Reading a minibinder interface on an AbiV protein

A tyrosine with a second tyrosine right beside it marks one edge of a largely helical site on the bacterial AbiV family abortive infection protein. Here a 66-residue minibinder is fitted to that site. All structures and binding outcomes below are computed, not measured.

Target sequence: MSDLEIFCRQIRERSHENRQAIHLLHSARIPSQIVSILRQELDSMIRVIYLLSITDMAYRDKLIKASVEGNEWTEKGNKKRITDRKMVDLADKLQGWTESVYRFGCGFVHLSSFHDYKERDPIEMIPDKEKNAILKHMRYYHGGPSVTDPKFNDLIPYLPQVFEKIASNLEVYVKDLESRKTIEE

Starting binder: KAKRSDLLAILDLPPDADPNDFLKEHPGVTAKQLKEFRDELPATSKSMEGAEKVLDKIIAIVEAKE

The two are predicted to dock like this:
């Protein structure tokens, strides 16, 4: 089994588990874990998009092998780690909602004030610019909340749809990767 | 002329996107490319219905001009 086949299997298995988890967590009303899973799905998506930006197939295959072996990605020609910021910035050019959803999701991965969401609304704790970007995404793609000043609880019903948008886009990118495509061709 | 990124931009379109705005931004796309991309989209995802609908309108416009 090639490294590419193993890598794509890893992504699809992670996405499958994430979908099952979203369903269970939504039924159990545990939205912080739903948002954390959205962040994990985005992590897969930004990495595949980054690989698709690489036209040097030997280098692309080196990064794929690193992921299969559990090693970090480094830049071509030096040993600098490829940061999440670099990958998010690239993905945001293709999917203009990526940065806002990624940043909001980060607040639920590491212990933060967002975990006090039953008492203090995470949407009210972020700058208006970031709030508006999240709301724009929810309204543009998911039919989002109609109220003018939505709270975190108003977003919760839409979170499974956000996941499905990410997961569906991810599958398109994974198929492109399997077909050896680049975003520049 | 048309890059893969031009086709992937369809995934970023909202359900009510104007097909002509897309074509202004991506003038080199062909009906063949668009139809092939259409066939690649996941059939089981409700989240893709909006993009599929806009894509079908884009294809119709490009075919009429070819």
């Amino acid at each position: 089994m090639s490294d590419l086949e193993i890598f794509c299997r890893q992504i699809r298995e992670r996405s499958h588990e994430n979908r099952q988890a979203i369903h269970l967590l939504h039924s159990a009303r545990i939205p912080s874990q739903i948002v954390s899973i959205l962040r994990q799905e985005l992590d897969s998506m930004i990495r595949v998009i980054y690989l698709l930006s690489i036209t040097d197939m030997a280098y692309r295959d080196k990064l794929i092998k690193a992921s299969v072996e559990g090693n970090e990605w480094t830049e071509k020609g030096n040993k600098k780690r490829i940061t999440d910021r670099k990958m998010v910035d690239l993905a945001d050019k293709l999917q203009g909602w990526t940065e806002s959803v990624y940043r909001f999701g980060c607040g639920f991965v590491h212990l933060s004030s967002f975990h006090d969401y039953k008492e203090r609304d995470p949407i009210e704790m972020i700058p208006d610019k970031e709030k508006n970007a999240i709301l724009k995404h929810m309204r543009y793609y998911h039919g989002g909340p109609s109220v003018t000043d939505p709270k975190f609880n108003d977003l919760i019903p839409y979170l499974p749809q956000v996941f499905e948008k990410i997961a569906s886009n991810l599958e398109v990118y994974v198929k492109d990767l399997e077909s050896r495509k680049t975003i520049e061709e | 002329k048309a890059k893969r990124s031009d086709l992937l931009a369809i995934l970023d379109l909202p359900p009510d996107a104007d097909p002509n705005d897309f074509l202004k931004e991506h003038p080199g796309v062909t009906a063949k490319q668009l139809k092939e991309f259409r066939d690649e989209l996941p059939a089981t995802s409700k989240s893709m219905e909006g993009a599929e609908k806009v894509l079908d309108k884009i294809i119709a416009i490009v075919e009429a001009k070819e």

The binder's first helix lies against the target's Y141, V172 and Y173 and reaches its tail, K181 to E185. Later helices and a connecting loop meet E164 to V172. Residues numbered above 66 belong to the target, and lower numbers to the binder unless stated. Each trial is compared with the template, the best design up to that point, which stays unchanged unless a variant ranks higher.

What does L8Q+P14M do to the starting design? Prediction: it ranks far lower. L8, in the first helix, rested against Y173, and the loop residue P14 against Y140. The variant cannot be placed reliably. Polar glutamine may be a poor partner for an aromatic ring, though methionine could share the blame.

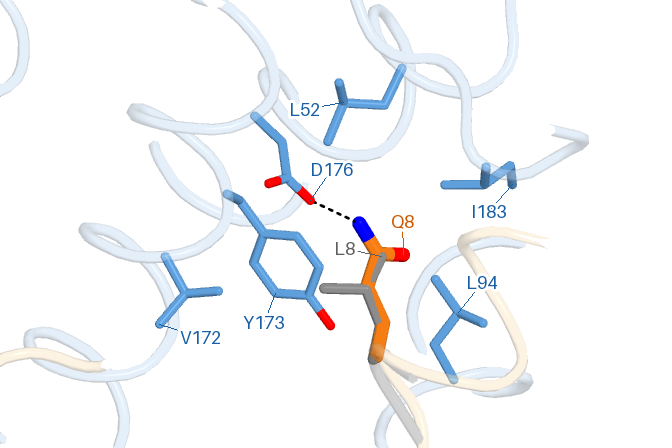
L8Q near target L94, V172 and Y173, with the old side chain gray, the new one orange and target residues blue. These views use one predicted model apiece and draw its polar contacts as dashes; the text counts only contacts that most of the models share.

How does P14G+E40D compare? Prediction: it ranks higher and becomes the template. G14 trades proline's contact with Y140 for a backbone hydrogen bond to it. In the third helix, E40 formed a salt bridge with K181 but sat near the like-charged D176. The shorter D40 has neither interaction, and its backbone bonds to K175. The new bonds or reduced repulsion may explain the gain.

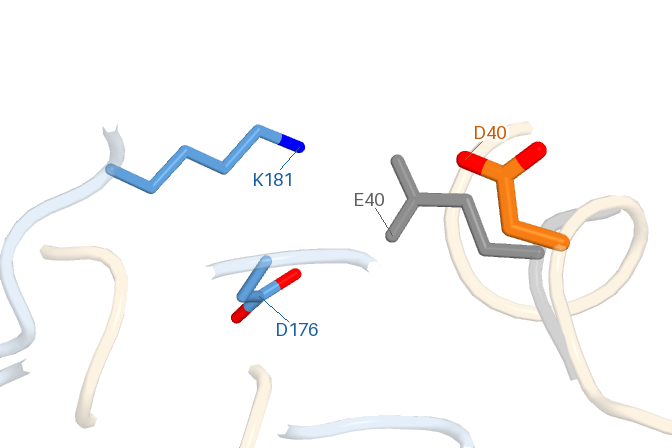
E40D beside target D176 and K181.

What happens with R4Q+L11Q in the first helix? Prediction: the design falls far below the template. R4 paired with D176 and lay along K181 and I183, while L11 nestled against N169, V172 and Y173. No dependable pose emerges, plausibly because the glutamines remove both a positive charge and a hydrophobic contact.

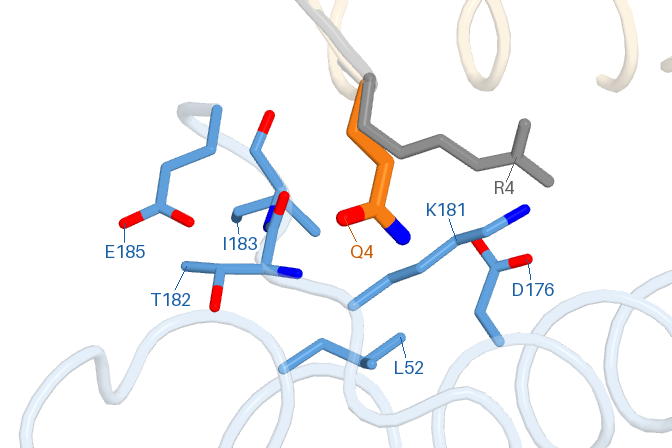
R4Q, laid onto the template's pose, near target D176, K181 and I183.

Where does D12E+G14F land? Prediction: far lower. At the end of the first helix, E12 keeps the bond to the G96 backbone and its own backbone bond to Y141, but lacks aspartate's side-chain bond to that tyrosine. F14 lies against K136, Y140 and Y141, giving up glycine's backbone bond. Added aromatic contact does not guarantee a better design.

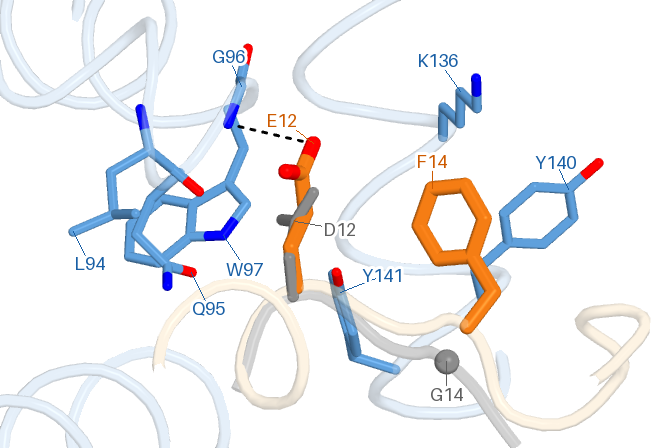
D12E+G14F with target G96, K136, Y140 and Y141.

And D12E+L41N? Prediction: this pair ranks higher and is carried forward. E12 again bonds to G96 and Y141, and now leans on Q95. In the loop after the third helix, N41 meets V172, which leucine only grazed. S45 gains contact with E164, while P42 leaves the target. Since D12E appears in both trials, F14 looks the likelier culprit in the previous one.

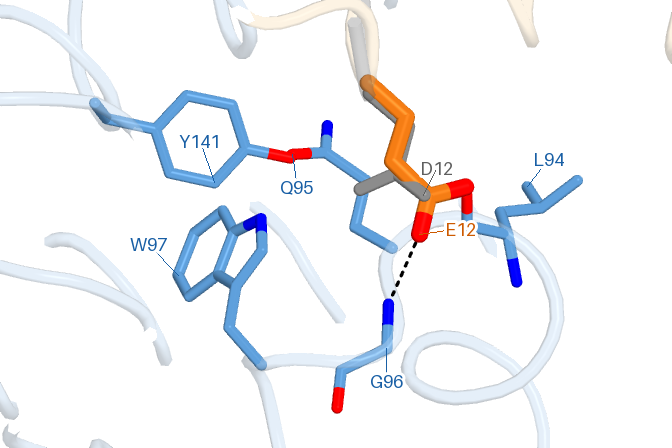
D12E beside target Q95, G96 and Y141.

How does the new template respond to E12D+T44L? Prediction: its rank drops steeply. D12 regains a side-chain bond to Y141 but no longer reaches Q95 or G96. The loop residue T44 skimmed E164 and S168, whereas leucine makes no lasting contact, and neighbouring S45 loses its hold on both. Either region could be responsible.

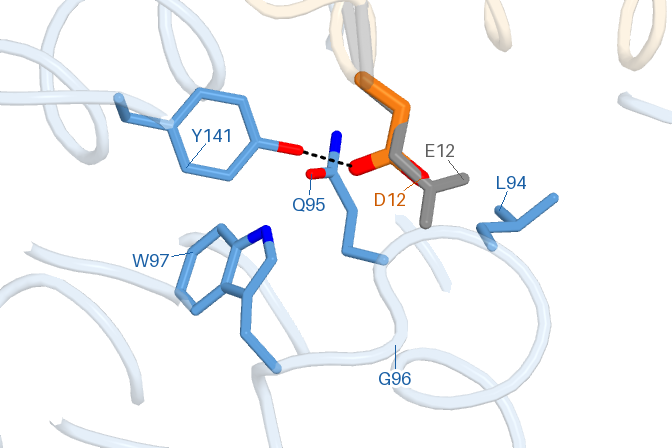
E12D near target Q95, G96 and Y141.

What about E12D+S47A? Prediction: it also ranks far lower. D12 again gives up Q95 and G96. In the fourth helix, S47 rested against K165, while alanine bonds to it through the backbone and touches S168. F37 and N41 come away from V172, and D40 from K175, suggesting that this side of the interface loosens.

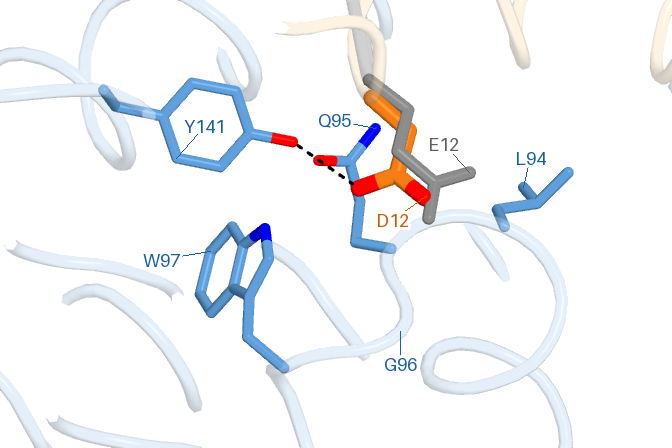
E12D with target Q95, G96, W97 and Y141.

What follows from the chemically conservative R4K+L8I? Prediction: a far lower rank. Lysine keeps the charge but bonds to the L94 backbone, abandoning D176 and the tail. K3 and S5 lose their tail contacts too. I8 still meets Y173 and adds L94. Charge alone may not replace arginine's reach and broad hydrogen-bonding group.

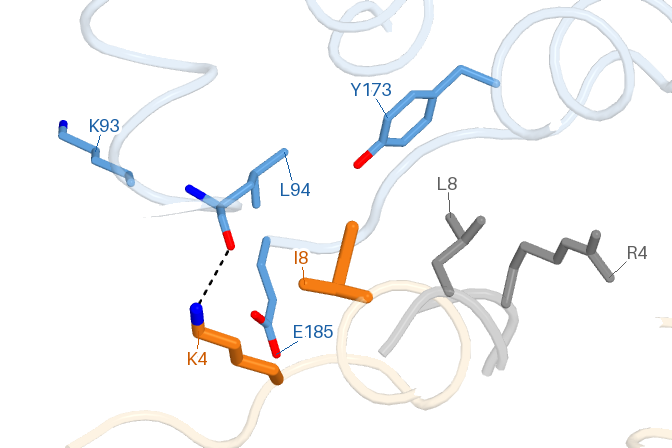
R4K+L8I, with the old binder laid onto the new pose, near target L94, Y173 and E185.

What is the effect of A17G+G50K? Prediction: the variant ranks far lower. The loop residue A17 only brushed Y140, and G50 in the fourth helix made no lasting target contact, yet the variant has no reliable pose. The contacts do not explain this, although adding and removing glycine could disturb the binder's own fold.

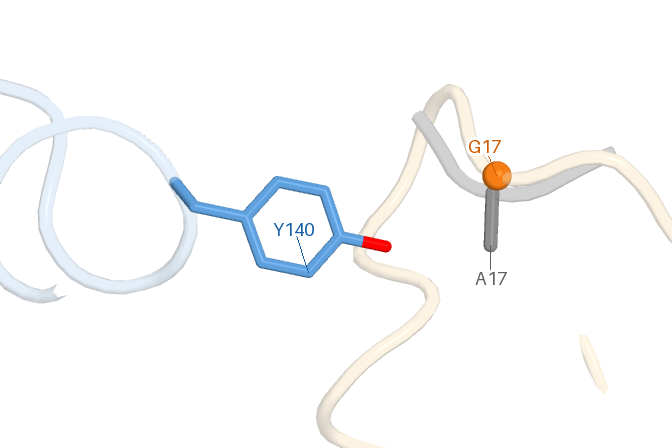
A17G, laid onto the template's pose, near target Y140.

What if E12D+G14P restores two starting residues? Prediction: the result sits far below the template. D12 touches Q95 and bonds to Y141 but loses G96. P14 rests against Y140 without glycine's backbone bond. Proline has no backbone NH and restricts the loop's shape, either of which might matter here.

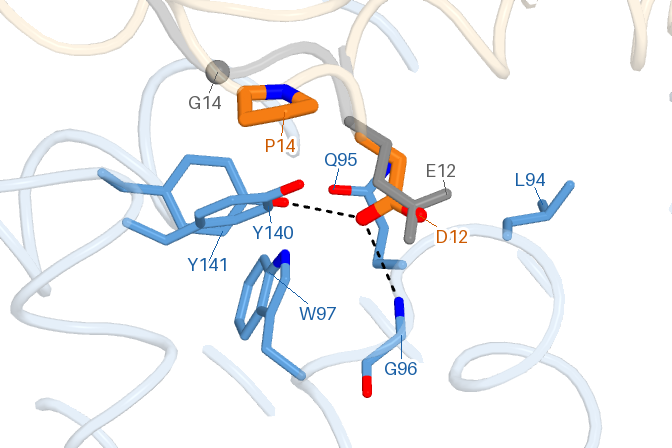
E12D+G14P beside target G96, Y140 and Y141.

How does S5N+M48G fare? Prediction: it ranks far lower. S5, in the first helix, lay against I183 and paired with it backbone to backbone. M48, in the fourth, covered S168. The variant's placement is uncertain. Glycine removes methionine's bulk and may weaken the helix, but asparagine's part cannot be separated.

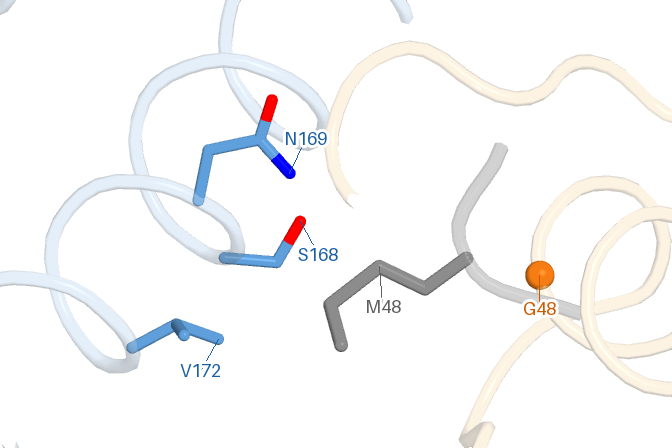
M48G, laid onto the template's pose, near target S168, N169 and V172.

What comes of the loop mutations A17V+S45G? Prediction: a large fall in rank. V17 makes fuller contact with Y140 than alanine did. G45, however, loses serine's hydrogen bond to S168 and its contact with E164, and E12 lets go of G96. The small hydroxyl side chain may help hold this loop against the target helix.

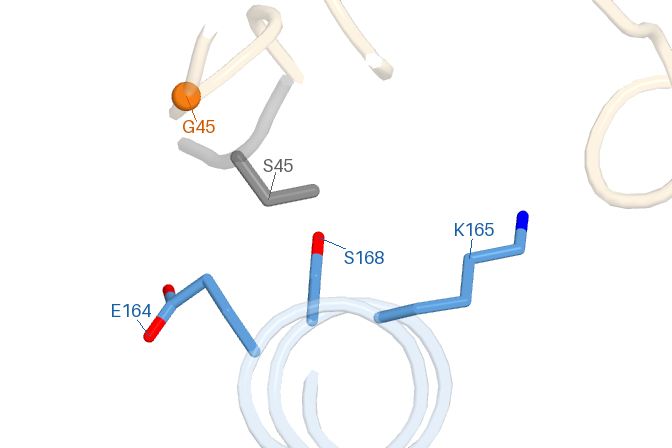
S45G beside target E164, K165 and S168.

Where does R4Y+L13I place the design? Prediction: far beneath the template. Tyrosine cannot form arginine's salt bridge with D176. The loop residue L13 was only lightly in touch with Y140 and Y141, but a branched isoleucine might alter the loop's shape. With no trustworthy pose, both explanations remain guesses.

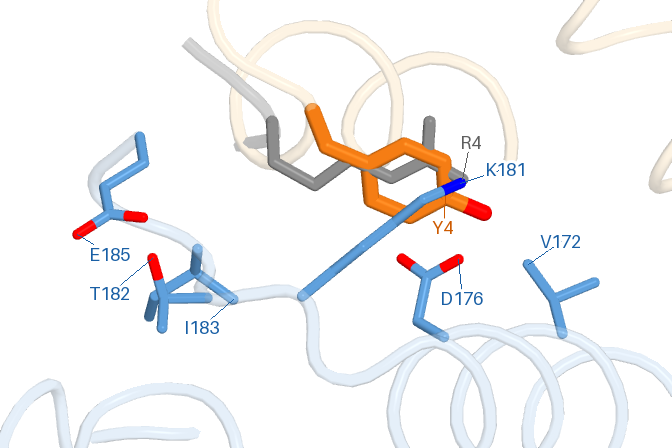
R4Y, laid onto the template's pose, near target D176, K181 and I183.

What does K3H+N41Q change? Prediction: the design ranks far lower. Near the binder's N terminus, H3 keeps lysine's contact with E184 and adds a bond to its backbone. The longer Q41 only grazes V172, while F37 loses V172, D40 loses K175 and S45 loses E164. These losses may outweigh new contacts made by A17 and S47.

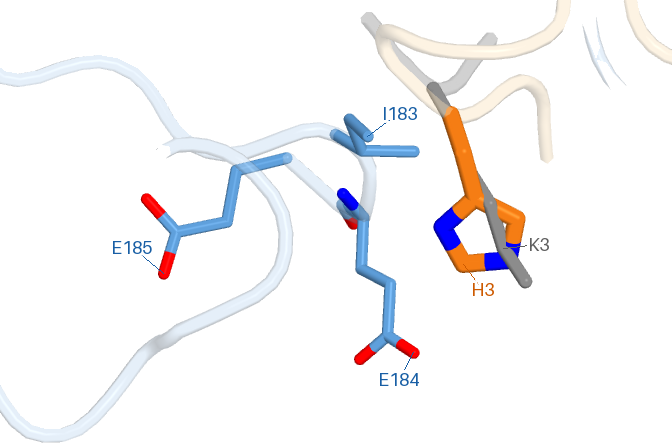
K3H beside target I183, E184 and E185.

How about E25K+E52Y? Prediction: it ranks higher and takes over as the template. Neither position, in the second and fourth helices respectively, holds a steady target contact before or after. Yet E12 exchanges its G96 bond for side-chain bonds to W97 and Y141 and a salt bridge with K165, while L11 leaves Y173. The effect seems indirect, perhaps through the binder's fold or its less negative charge.

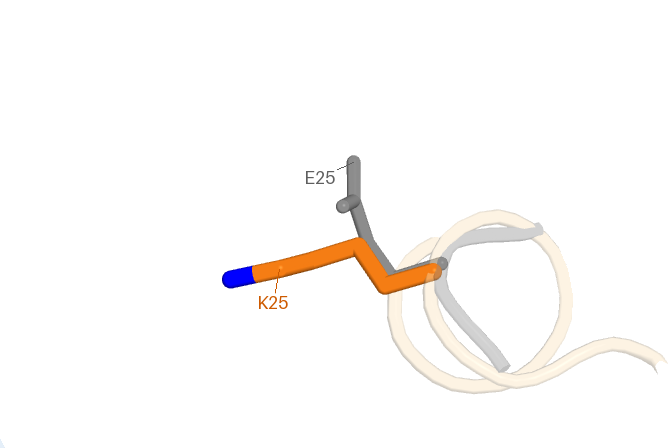
E25K, with no target residue close enough to be drawn.

What does R4Y+L13I do on this template? Prediction: it ranks far lower here as well. Y4 lies along the tail and hydrogen bonds to D176, but arginine's salt bridge and backbone pairing are gone. I13, like leucine, only skims Y140 and Y141. E12 turns from the W97 and Y141 side chains to the Q95 and G96 backbone, so the cost may be spread across the interface.

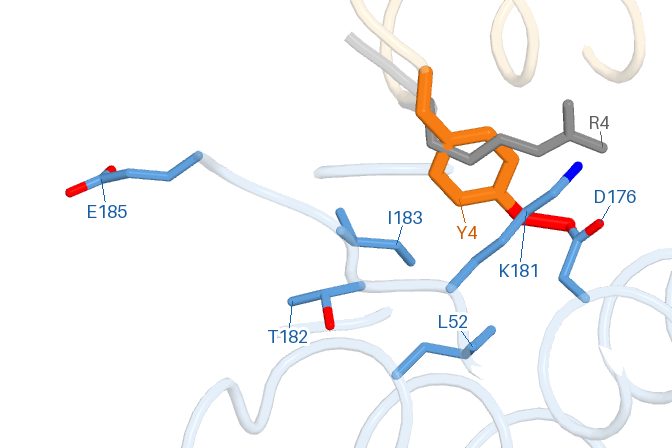
R4Y among target D176, K181, T182 and I183.

What happens to the design with G14I+P15Y? Prediction: its rank falls sharply. G14 bonded to Y140 through its backbone, and P15 brushed the same ring. The variant finds no convincing pose. As with F14, a bulky side chain may not suit this loop, though losing P15 could also reshape it.

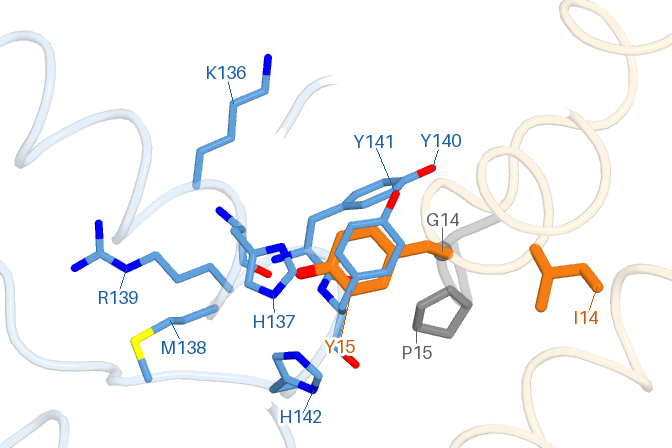
G14I+P15Y, laid onto the template's pose, near target R139, Y140 and Y141.

How does L8I+L13M compare? Prediction: it ranks lower. I8 keeps Y173 and adds contact with L94 and a backbone bond to Q95, while M13 stays at the fringe of Y140 and Y141. E12 returns to G96, losing its side-chain bonds to W97, Y141 and K165. That polar network may be worth more than the added contacts.

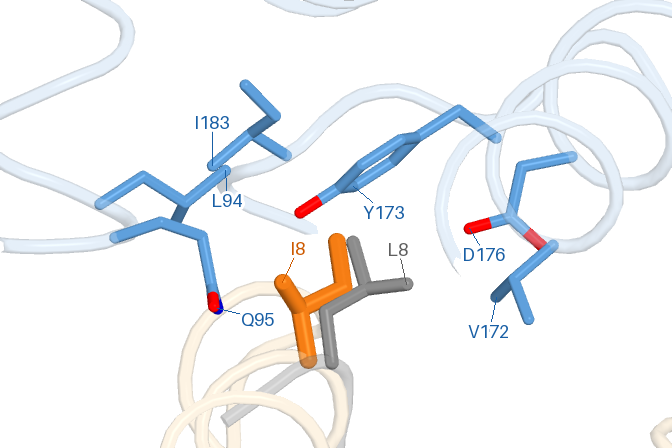
L8I near target L94, Q95 and Y173.

The best design overall carries D12E+P14G+E25K+E40D+L41N+E52Y. It ranks far higher than the start, and its interface is predicted with confidence.

Final binder: KAKRSDLLAILELGPDADPNDFLKKHPGVTAKQLKEFRDDNPATSKSMEGAYKVLDKIIAIVEAKE

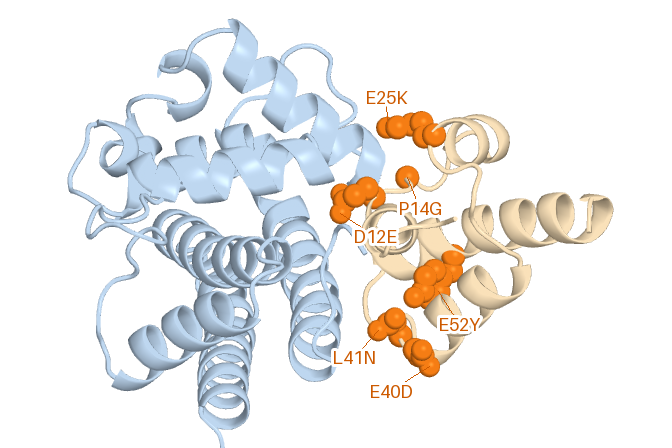
The final complex, with the target pale blue, the binder pale orange and side chains that differ from the start as orange spheres.

What does this target want? Mutations always came in pairs, so each preference is an inference. The predictions favor arginine at binder position 4, paired with D176, with K3 and S5 helping it hold the target's tail. They favor leucines at 8 and 11 against Y173 and V172, glutamate at 12 to reach W97, Y141, K165 and N169, and glycine at 14 for a backbone bond to Y140. Across the interface, they favor F37 against V172, short polar D40 and N41 by K175, and a serine at 45 bonded to S168, flanked by S47 at K165 and M48 at S168.

The predictions disfavor replacing R4, even with lysine, shortening E12, putting bulk at 14, or reducing S45 or M48 to glycine. Extra contacts alone are not enough, and positions away from the target, such as 25 and 52, deserve attention too.